# A minibinder for an ATP-grasp domain-containing protein

The target is an ATP-grasp domain-containing protein from Buchnera aphidicola, possibly a single domain of it: MIIKKILKLGFPVLIKPNNQGSSIGITLVSHLKQLNNAINIAFDYDDNILIEKFIKGKEYTISILGEKALPSIHISTNNDFYDYNAKYISSSTKYLCPSGLNTTQEIELKKTAILAWNTLGCSGCGRIDFILDNENKFWLLEANTIPGMTNRSLVPISAKEMGISFDELVLLILNMKN

The starting design is a 72-residue minibinder: SEEEIIIGPFRFTIKGNELYFLQLPSPTPPTEEELDRAEKVIMDFEKKHNQGPKWELFEENPDGTIIVKPKN

Structure prediction before any mutation:
Amino acid sequence: MIIKKILKLGFPVLIKPNNQGSSIGITLVSHLKQLNNAINIAFDYDDNILIEKFIKGKEYTISILGEKALPSIHISTNNDFYDYNAKYISSSTKYLCPSGLNTTQEIELKKTAILAWNTLGCSGCGRIDFILDNENKFWLLEANTIPGMTNRSLVPISAKEMGISFDELVLLILNMKN
Amino acid sequence: SEEEIIIGPFRFTIKGNELYFLQLPSPTPPTEEELDRAEKVIMDFEKKHNQGPKWELFEENPDGTIIVKPKN
């Protein structure tokens, strides 16, 4: 049965239109709940949809402020220890800035993020999420043009690494709308 | 109010009309029996809530990669 075959592949999986040469219509699916929607999105581009195992990689995010990419953040998720009397595992998320990428990787990621941001027609302030795979390739996950702006949010964290205070960041964003 | 199901590395929680799914890390692949039982949990939930897929298997490659197509 097909659900069994997907469980045997193991999450995460890539959902791809079969005959596309680009990343159009491709979705990285980490959870069973996302599967049907991801396949339906891919059907907008092809009648035949490829499902393949994706080797899990490290998650990074790049904030864009105007035309400038800010220092990357490594988003690290750990599962808590779980005994089998507890019926649930939980994960905790840590944000590392500096992210631990070497200089070459950081430049590549920033360049890729700016290209994606401009290609999508975005402006102002936002955030782009990536996966770094086992072969040291970055994969675009999504772009967020309405990022959170509390002092614990990802855009302010990366701005602080550059010496930009939260108050300065707010003023910079307001001046971009002019 | 909630139903919890444990099958090898698979953990399911059913809360009303929602199915929560986790796969724990494991040093060995799931067995065929574990896969069959996990699939049945998902299919029984989808059937009960009219949430079944609108797609079906078209082709399976030797590496386990699959191609799906719309159901007629």

All structures and outcomes here are computed predictions, not verified by measurement.

The binder sits around the target's N-terminal helix. On one side, binder helix 1 lays Leu35 and Ile42 against a nonpolar patch that includes target Ile3, Leu7 and Leu32, helped by binder Phe10 and Phe21. On the other, binder strand 5 pairs with a target strand, with backbone hydrogen bonds from binder Ile66 and Val68 to target Ile51 and Ile49. Binder Trp55 lies among hydrophobic residues of the target's helices, while binder Glu32, Asp36 and Glu60 form salt bridges with target lysines.

Each variant is made from the best design so far, called the parent, and is compared with it. Residues below belong to the binder unless marked as the target's.

1. With methionine in place of Val68, affinity for the target will probably decrease. In the parent, this strand 5 valine hydrogen-bonds to the backbone of target Ile49 and rests against target Ile2, Ile49 and Ile51. The variant cannot be placed reliably on the target, so its contacts are unknown. A long, flexible side chain may fit poorly where a compact, strand-favoring one sits. Val68 stays.

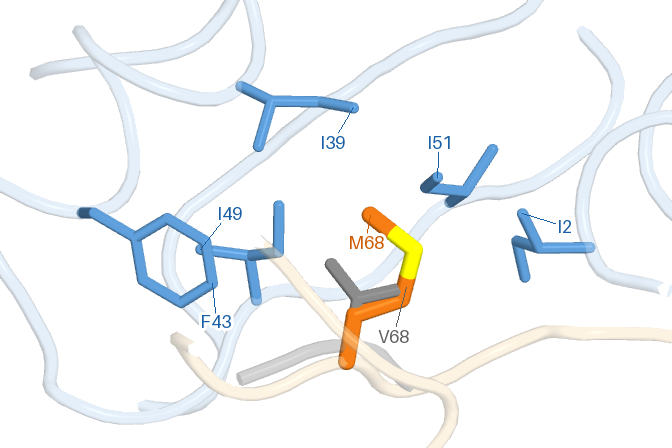
Methionine (orange) in place of Val68 (gray), with target Ile2, Ile49 and Ile51 among the residues in blue. Here and below, any dashes link polar atoms that lie close in one sampled model; the description keeps to bonds found in a majority of the models.

2. Glutamate in place of Gly64, together with leucine in place of Lys69, probably impairs binding. Both original residues are peripheral: Gly64 grazes target Leu9, and Lys69 grazes target Phe43, Asp47 and Asn48. No dependable bound arrangement emerges for the variant. Such light contacts do not explain the loss, and neither substitution can be blamed alone. Both are dropped.

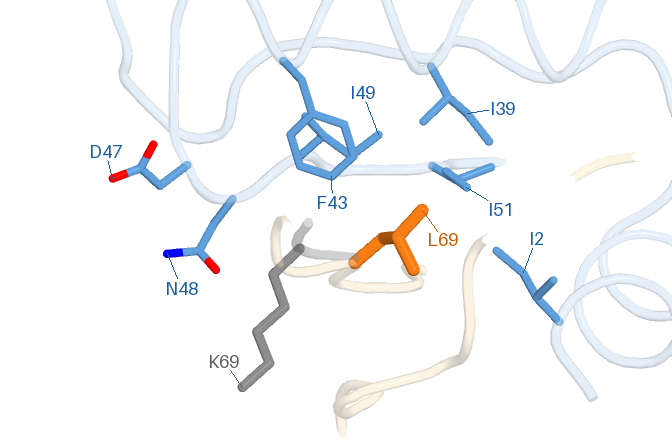
Leucine in place of Lys69, near target Phe43, Asp47 and Asn48.

3. Serine in place of Thr65: probably a better binder. The threonine, on strand 5, touches target Leu50 and Glu52. Serine lacks its methyl group and keeps only the contact with target Glu52, while Val68 loses touch with target Ile2. The contacts offer no clear reason for the gain. Ser65 becomes part of the parent.

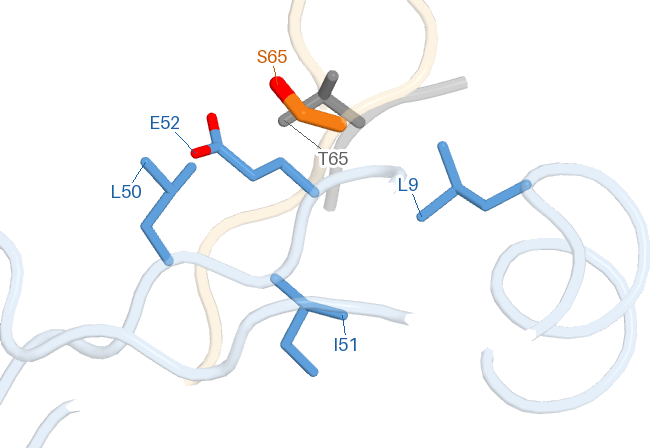
Serine in place of Thr65, beside target Leu50, Ile51 and Glu52.

4. Valine in place of Ile42 is expected to leave affinity for the target intact. From helix 1, the isoleucine reaches target Ile3, Leu7 and Leu32. The shorter valine gives up target Leu7 but holds the others, which suggests that this particular contact is dispensable. With nothing gained, the parent keeps Ile42.

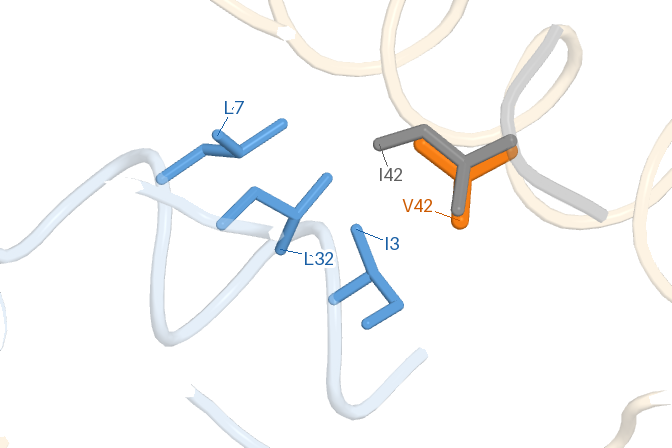
Valine in place of Ile42, facing target Ile3, Leu7 and Leu32.

5. For the variant with isoleucine in place of Phe12, aspartate in place of Glu39 and lysine in place of Glu59, the predicted strength of binding grows. Only position 39, on helix 1, touches the target steadily. Glutamate there hydrogen-bonds to the backbone of target Met1 and Lys4, and aspartate keeps the bond to Lys4 but no longer lies against target Ile3. Either acid suits the start of a helix, where backbone NH groups lack partners. Phe10 and Ile42 also lose contact with target Leu7. These changes do not explain the gain, which cannot be assigned to any one substitution. All three are carried forward.

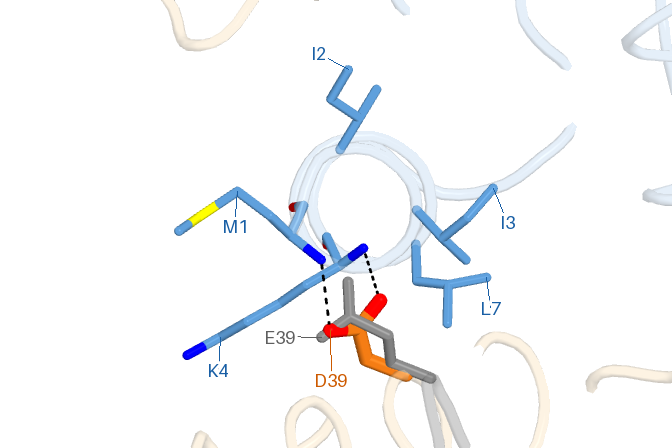
Aspartate in place of Glu39, near target Met1, Ile3 and Lys4.

6. With glutamine in place of Ile66, affinity will probably fall. The isoleucine extends from strand 5 to meet target Lys5, Ile6 and Ile51. Glutamine preserves the strand pairing and adds a hydrogen bond to the backbone of target Lys5, but loses the packing against the target isoleucines. A new polar bond seems to be poor compensation for hydrophobic contact here. Ile66 stays.

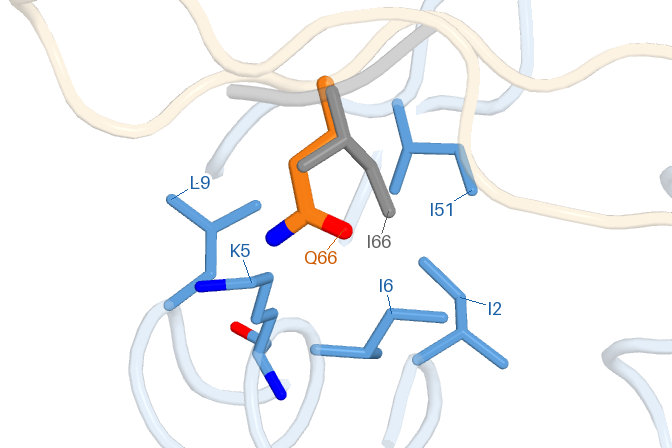
Glutamine in place of Ile66, among target Lys5, Ile6 and Ile51.

7. Asparagine in place of Lys69 probably makes no difference to binding. Either side chain only brushes target Phe43, Asp47 and Asn48. The lysine's positive charge therefore appears to contribute little, despite the nearby target aspartate. The parent is unchanged.

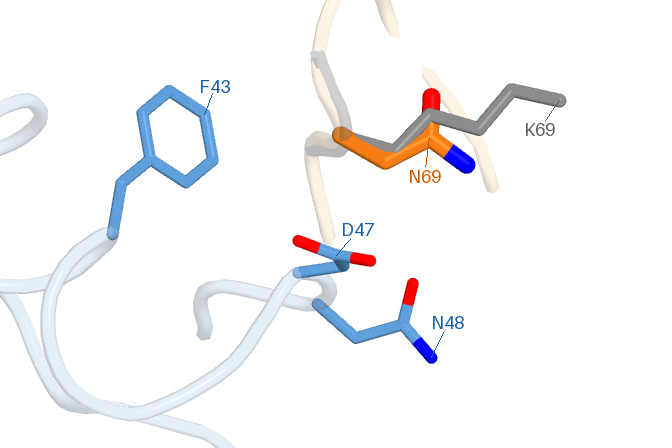
Asparagine in place of Lys69, with target Phe43, Asp47 and Asn48.

8. Valine in place of Ile67: probably a neutral change. Both residues rest against target Asn48, and both are branched at the beta carbon, a shape that favors strands. The extra carbon of isoleucine seems unnecessary, but removing it brings no benefit, so Ile67 remains.

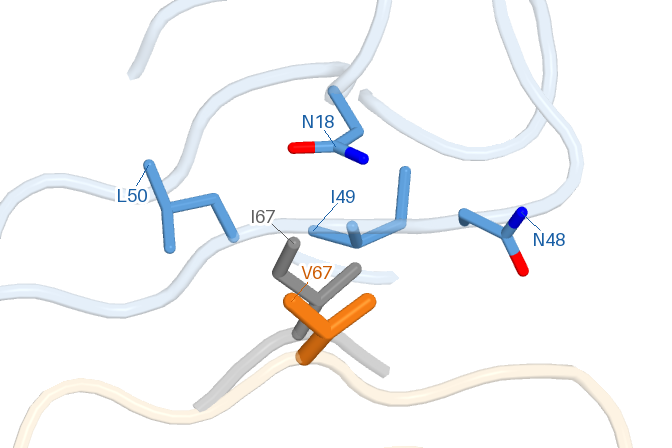
Valine in place of Ile67, alongside target Asn48, Ile49 and Leu50.

9. Leucine in place of Phe21 is expected to raise affinity for the target. On strand 3, leucine meets the same target residues as the ring it replaces: Leu7, Phe11 and Leu32. Nearby, Phe10 regains target Leu7, and target Lys33 gains a salt bridge from Glu18 and a hydrogen bond from Tyr20, although Asp36 loses its packing against target Lys4. The smaller side chain may let this part of the sheet settle more comfortably. Leu21 joins the parent.

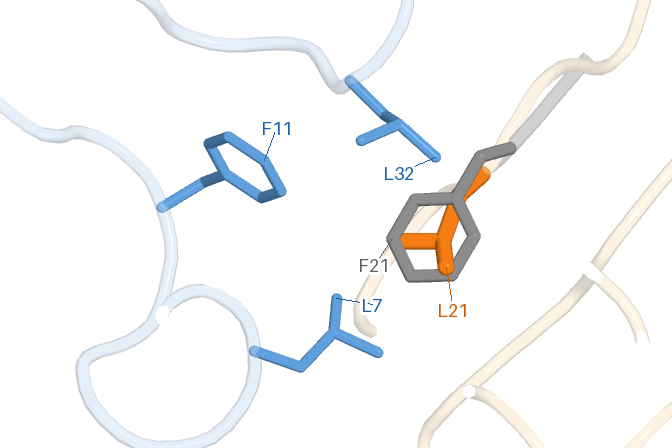
Leucine in place of Phe21, against target Leu7, Phe11 and Leu32.

10. For the variant with tyrosine in place of Pro53, the predicted strength of binding persists. The loop proline hardly reaches target Asn36, whereas tyrosine lies against both that residue and target Ile3. Asp36, Ile66 and Val68 also pick up contacts, with target Lys4, Ile2 and Ile39 respectively. A more extensive interface is not necessarily a better one, and the substitution is not adopted here.

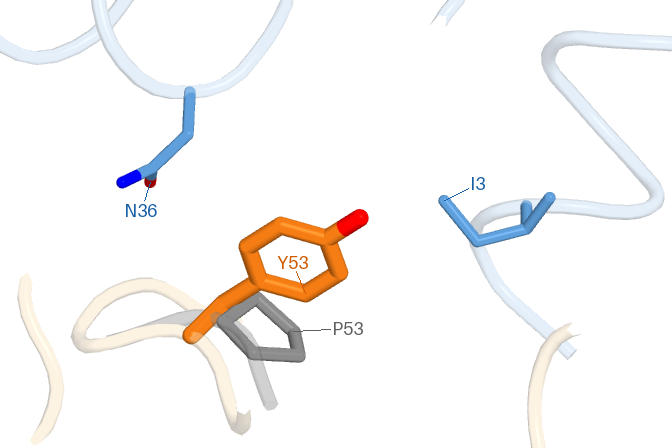
Tyrosine in place of Pro53, next to target Ile3 and Asn36.

11. With aspartate in place of Glu32, affinity will probably stay put. The glutamate, on helix 1, forms salt bridges with target Lys4 and Lys8, while the shorter acid reaches only Lys4. Elsewhere, Asp36 gains packing against target Lys4 and Val68 loses target Ile2. The bridge to target Lys8 seems to be worth little, as is common for charge pairs exposed to water. Glu32 stays.

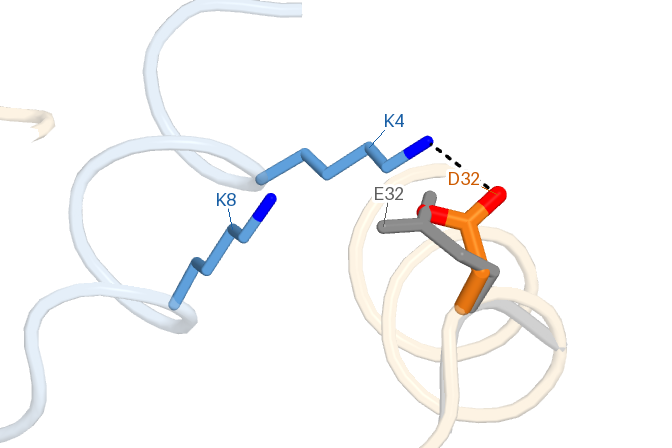
Aspartate in place of Glu32, with target Lys4 and Lys8.

12. Lysine in place of Glu60 probably impairs binding. The glutamate, on strand 4, lies along target Lys5 and forms a salt bridge with it. Lysine still touches that residue but brings positive charge close to positive charge. Trading attraction for repulsion is the likely cause, and the parent keeps Glu60.

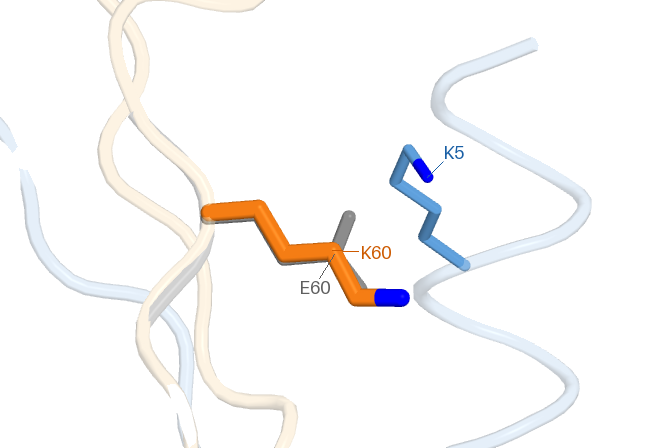
Lysine in place of Glu60, beside target Lys5.

13. Glycine in place of Ala38, glutamine in place of Asp39 and asparagine in place of Gln51: probably a worse binder. Position 38 skims target Leu7 either way, and position 51 loses a faint contact with target Asn36. Gln39 extends the backbone hydrogen bonding from target Lys4 to target Met1 and Ile3, and other helix 1 residues gain packing. However, Glu18 and Tyr20 let go of target Lys33, and Leu21 leaves target Leu7. Glycine may destabilize helix 1, or the charge at position 39 may be missed, but the effects cannot be separated. None is kept.

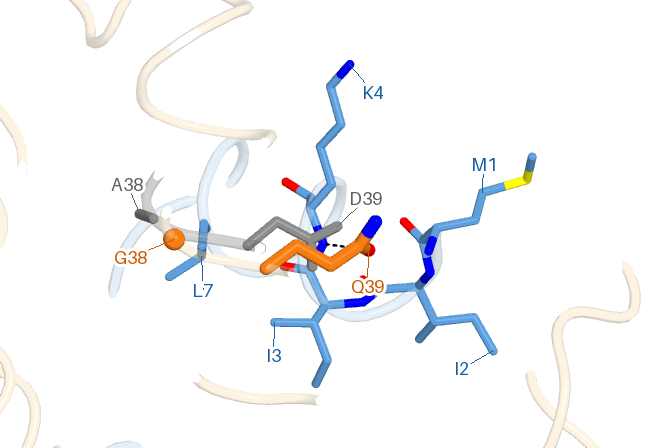
Glutamine in place of Asp39 and glycine in place of Ala38, near target Met1, Ile3, Lys4 and Leu7.

14. Leucine in place of Glu4, combined with tyrosine in place of Pro53, is expected to raise affinity. Tyr53 again meets target Ile3 and Asn36. Asp39 gains packing and a backbone hydrogen bond at target Ile3, and Asp36 settles against target Lys4. The links from Glu18 and Tyr20 to target Lys33 are lost, as is that from Leu21 to target Leu7. Tyrosine alone is neutral on this same parent in variant 10, which points to Leu4 or to the combination. Position 4, on strand 1, has no steady target contact before or after, so its effect may run through the binder's own fold. Both substitutions enter the parent.

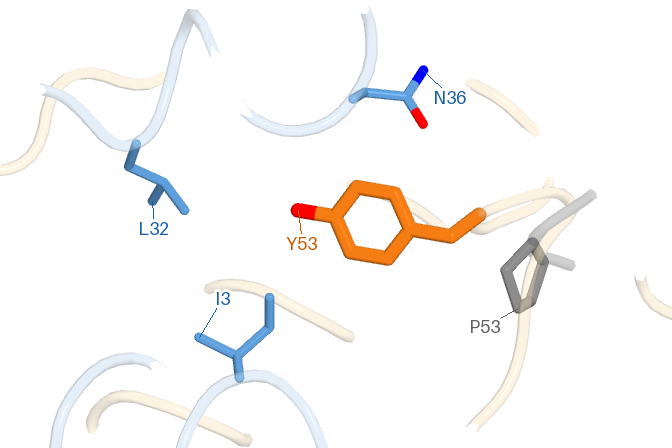
Tyrosine in place of Pro53, with target Ile3, Leu32 and Asn36.

15. For the variant with leucine in place of Phe58 and histidine in place of Gly64, the predicted strength of binding holds steady. Before and after, position 58 only grazes target Asn48 and position 64 only grazes target Leu9. Both seem peripheral enough to accept these side chains. Neither substitution is carried forward.

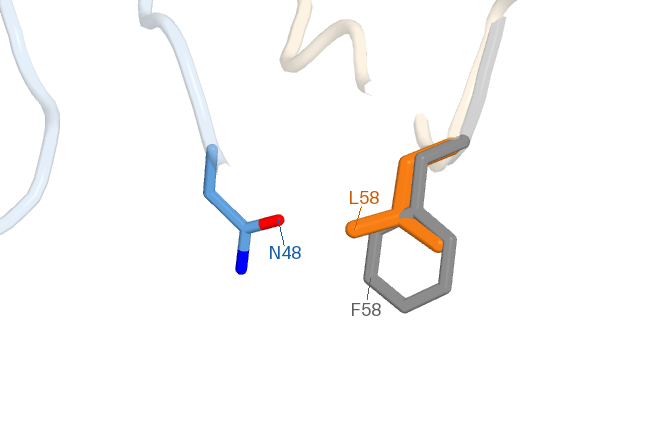
Leucine in place of Phe58, near target Asn48.

16. With arginine in place of Asp36, affinity will probably decrease. The aspartate, on helix 1, sits against target Lys4 and forms a salt bridge with it. Arginine loses that interaction and puts a like charge next to the lysine. As at position 60, the basic face of the target helix appears to disfavor a positive partner. Asp36 stays.

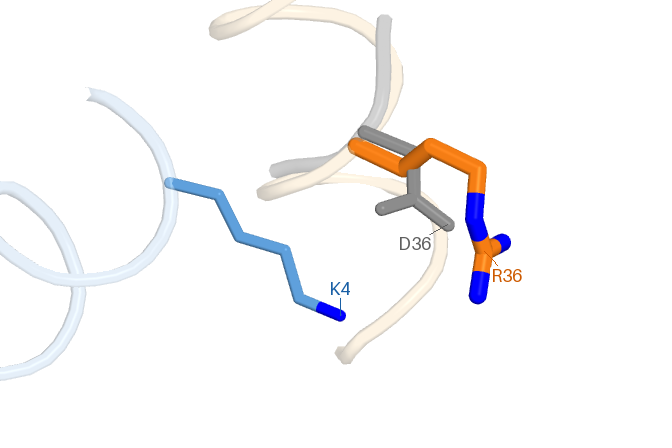
Arginine in place of Asp36, beside target Lys4.

17. Leucine in place of Ile66, together with isoleucine in place of Val68, probably weakens binding. The strand pairing survives, and Ile68 touches the same target residues as valine. Leu66, however, loses side-chain contact with target Ile2 and Ile51 and meets target Leu9 instead. Leu57 gains target Ile2, but Met43 loses it and Asp39 releases target Ile3. Since both substitutions remain hydrophobic, shape seems to matter here, though either could be responsible. The parent is unchanged.

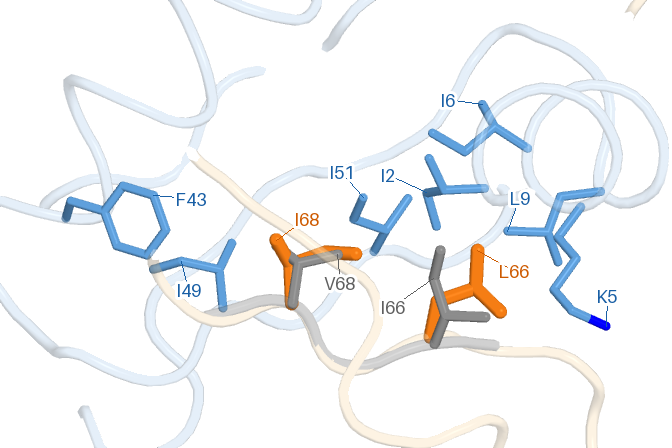
Leucine in place of Ile66 and isoleucine in place of Val68, among target Ile2, Ile6, Leu9, Ile49 and Ile51.

18. Glutamine in place of Tyr53 is expected to lower affinity for the target. Where the ring rests on target Ile3 and Asn36, glutamine makes only glancing contact with target Ile2 and Ile3. Met43 loses target Ile2 as Leu57 gains it, and Ile66 loses target Ile6. Given that proline matches tyrosine in variant 10, this loop may benefit from either rigidity or a broad packing surface, and glutamine offers neither. Tyr53 stays.

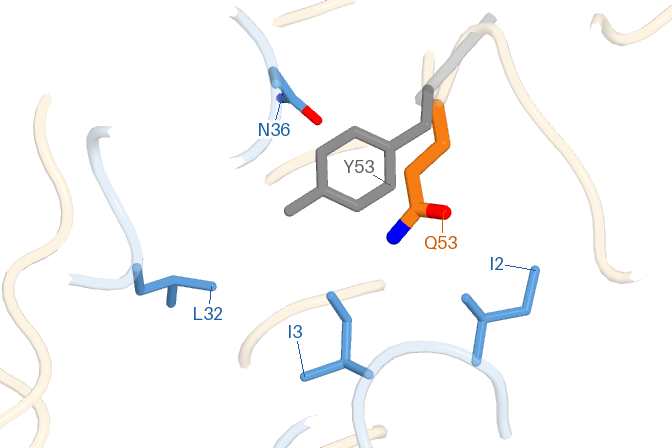
Glutamine in place of Tyr53, with target Ile2, Ile3, Leu32 and Asn36.

The best design overall is variant 14: SEELIIIGPFRITIKGNELYLLQLPSPTPPTEEELDRADKVIMDFEKKHNQGYKWELFKENPDGSIIVKPKN

It differs from the start by Leu4, Ile12, Leu21, Asp39, Tyr53, Lys59 and Ser65. It is predicted to be a far better binder than the starting design, and its interface is modelled with confidence.

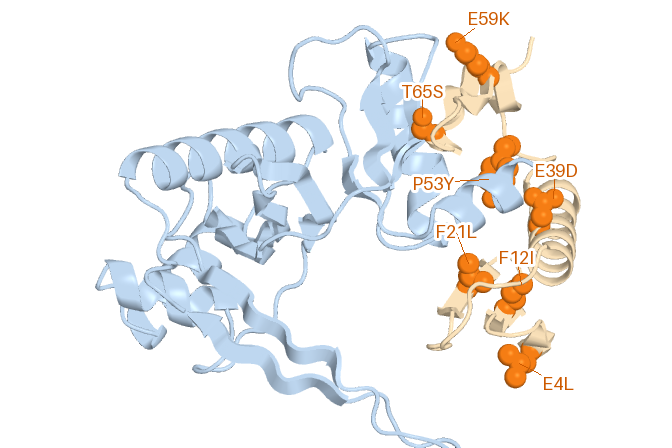
The final complex, with the target in pale blue, the binder in pale orange and the side chains that differ from the start as orange spheres.

The predictions favor a binder that pairs a strand with target Ile49 and Ile51 and fills the neighboring hydrophobic surface with closely fitting side chains, here Ile66 and Val68. Trp55 covers target Ile2, Leu35, Ile39 and Phe43, and Leu35 of the binder lies along the N-terminal target helix, although no variant tests either. Around target Ile3 and Leu32, the predictions favor leucine over phenylalanine at 21, accept isoleucine or valine at 42, and prefer tyrosine to glutamine at 53. Serine is preferred to threonine at 65.

They also favor acids facing the target's lysines: Asp36 for target Lys4, Glu60 for target Lys5, and either acid at 32. Asp39 caps the start of the same target helix, though its contribution is never isolated. The changes to avoid, on these predictions, are positive charge at 36 or 60, a polar side chain such as glutamine at 66, methionine at 68, and even the conservative pairing of leucine at 66 with isoleucine at 68.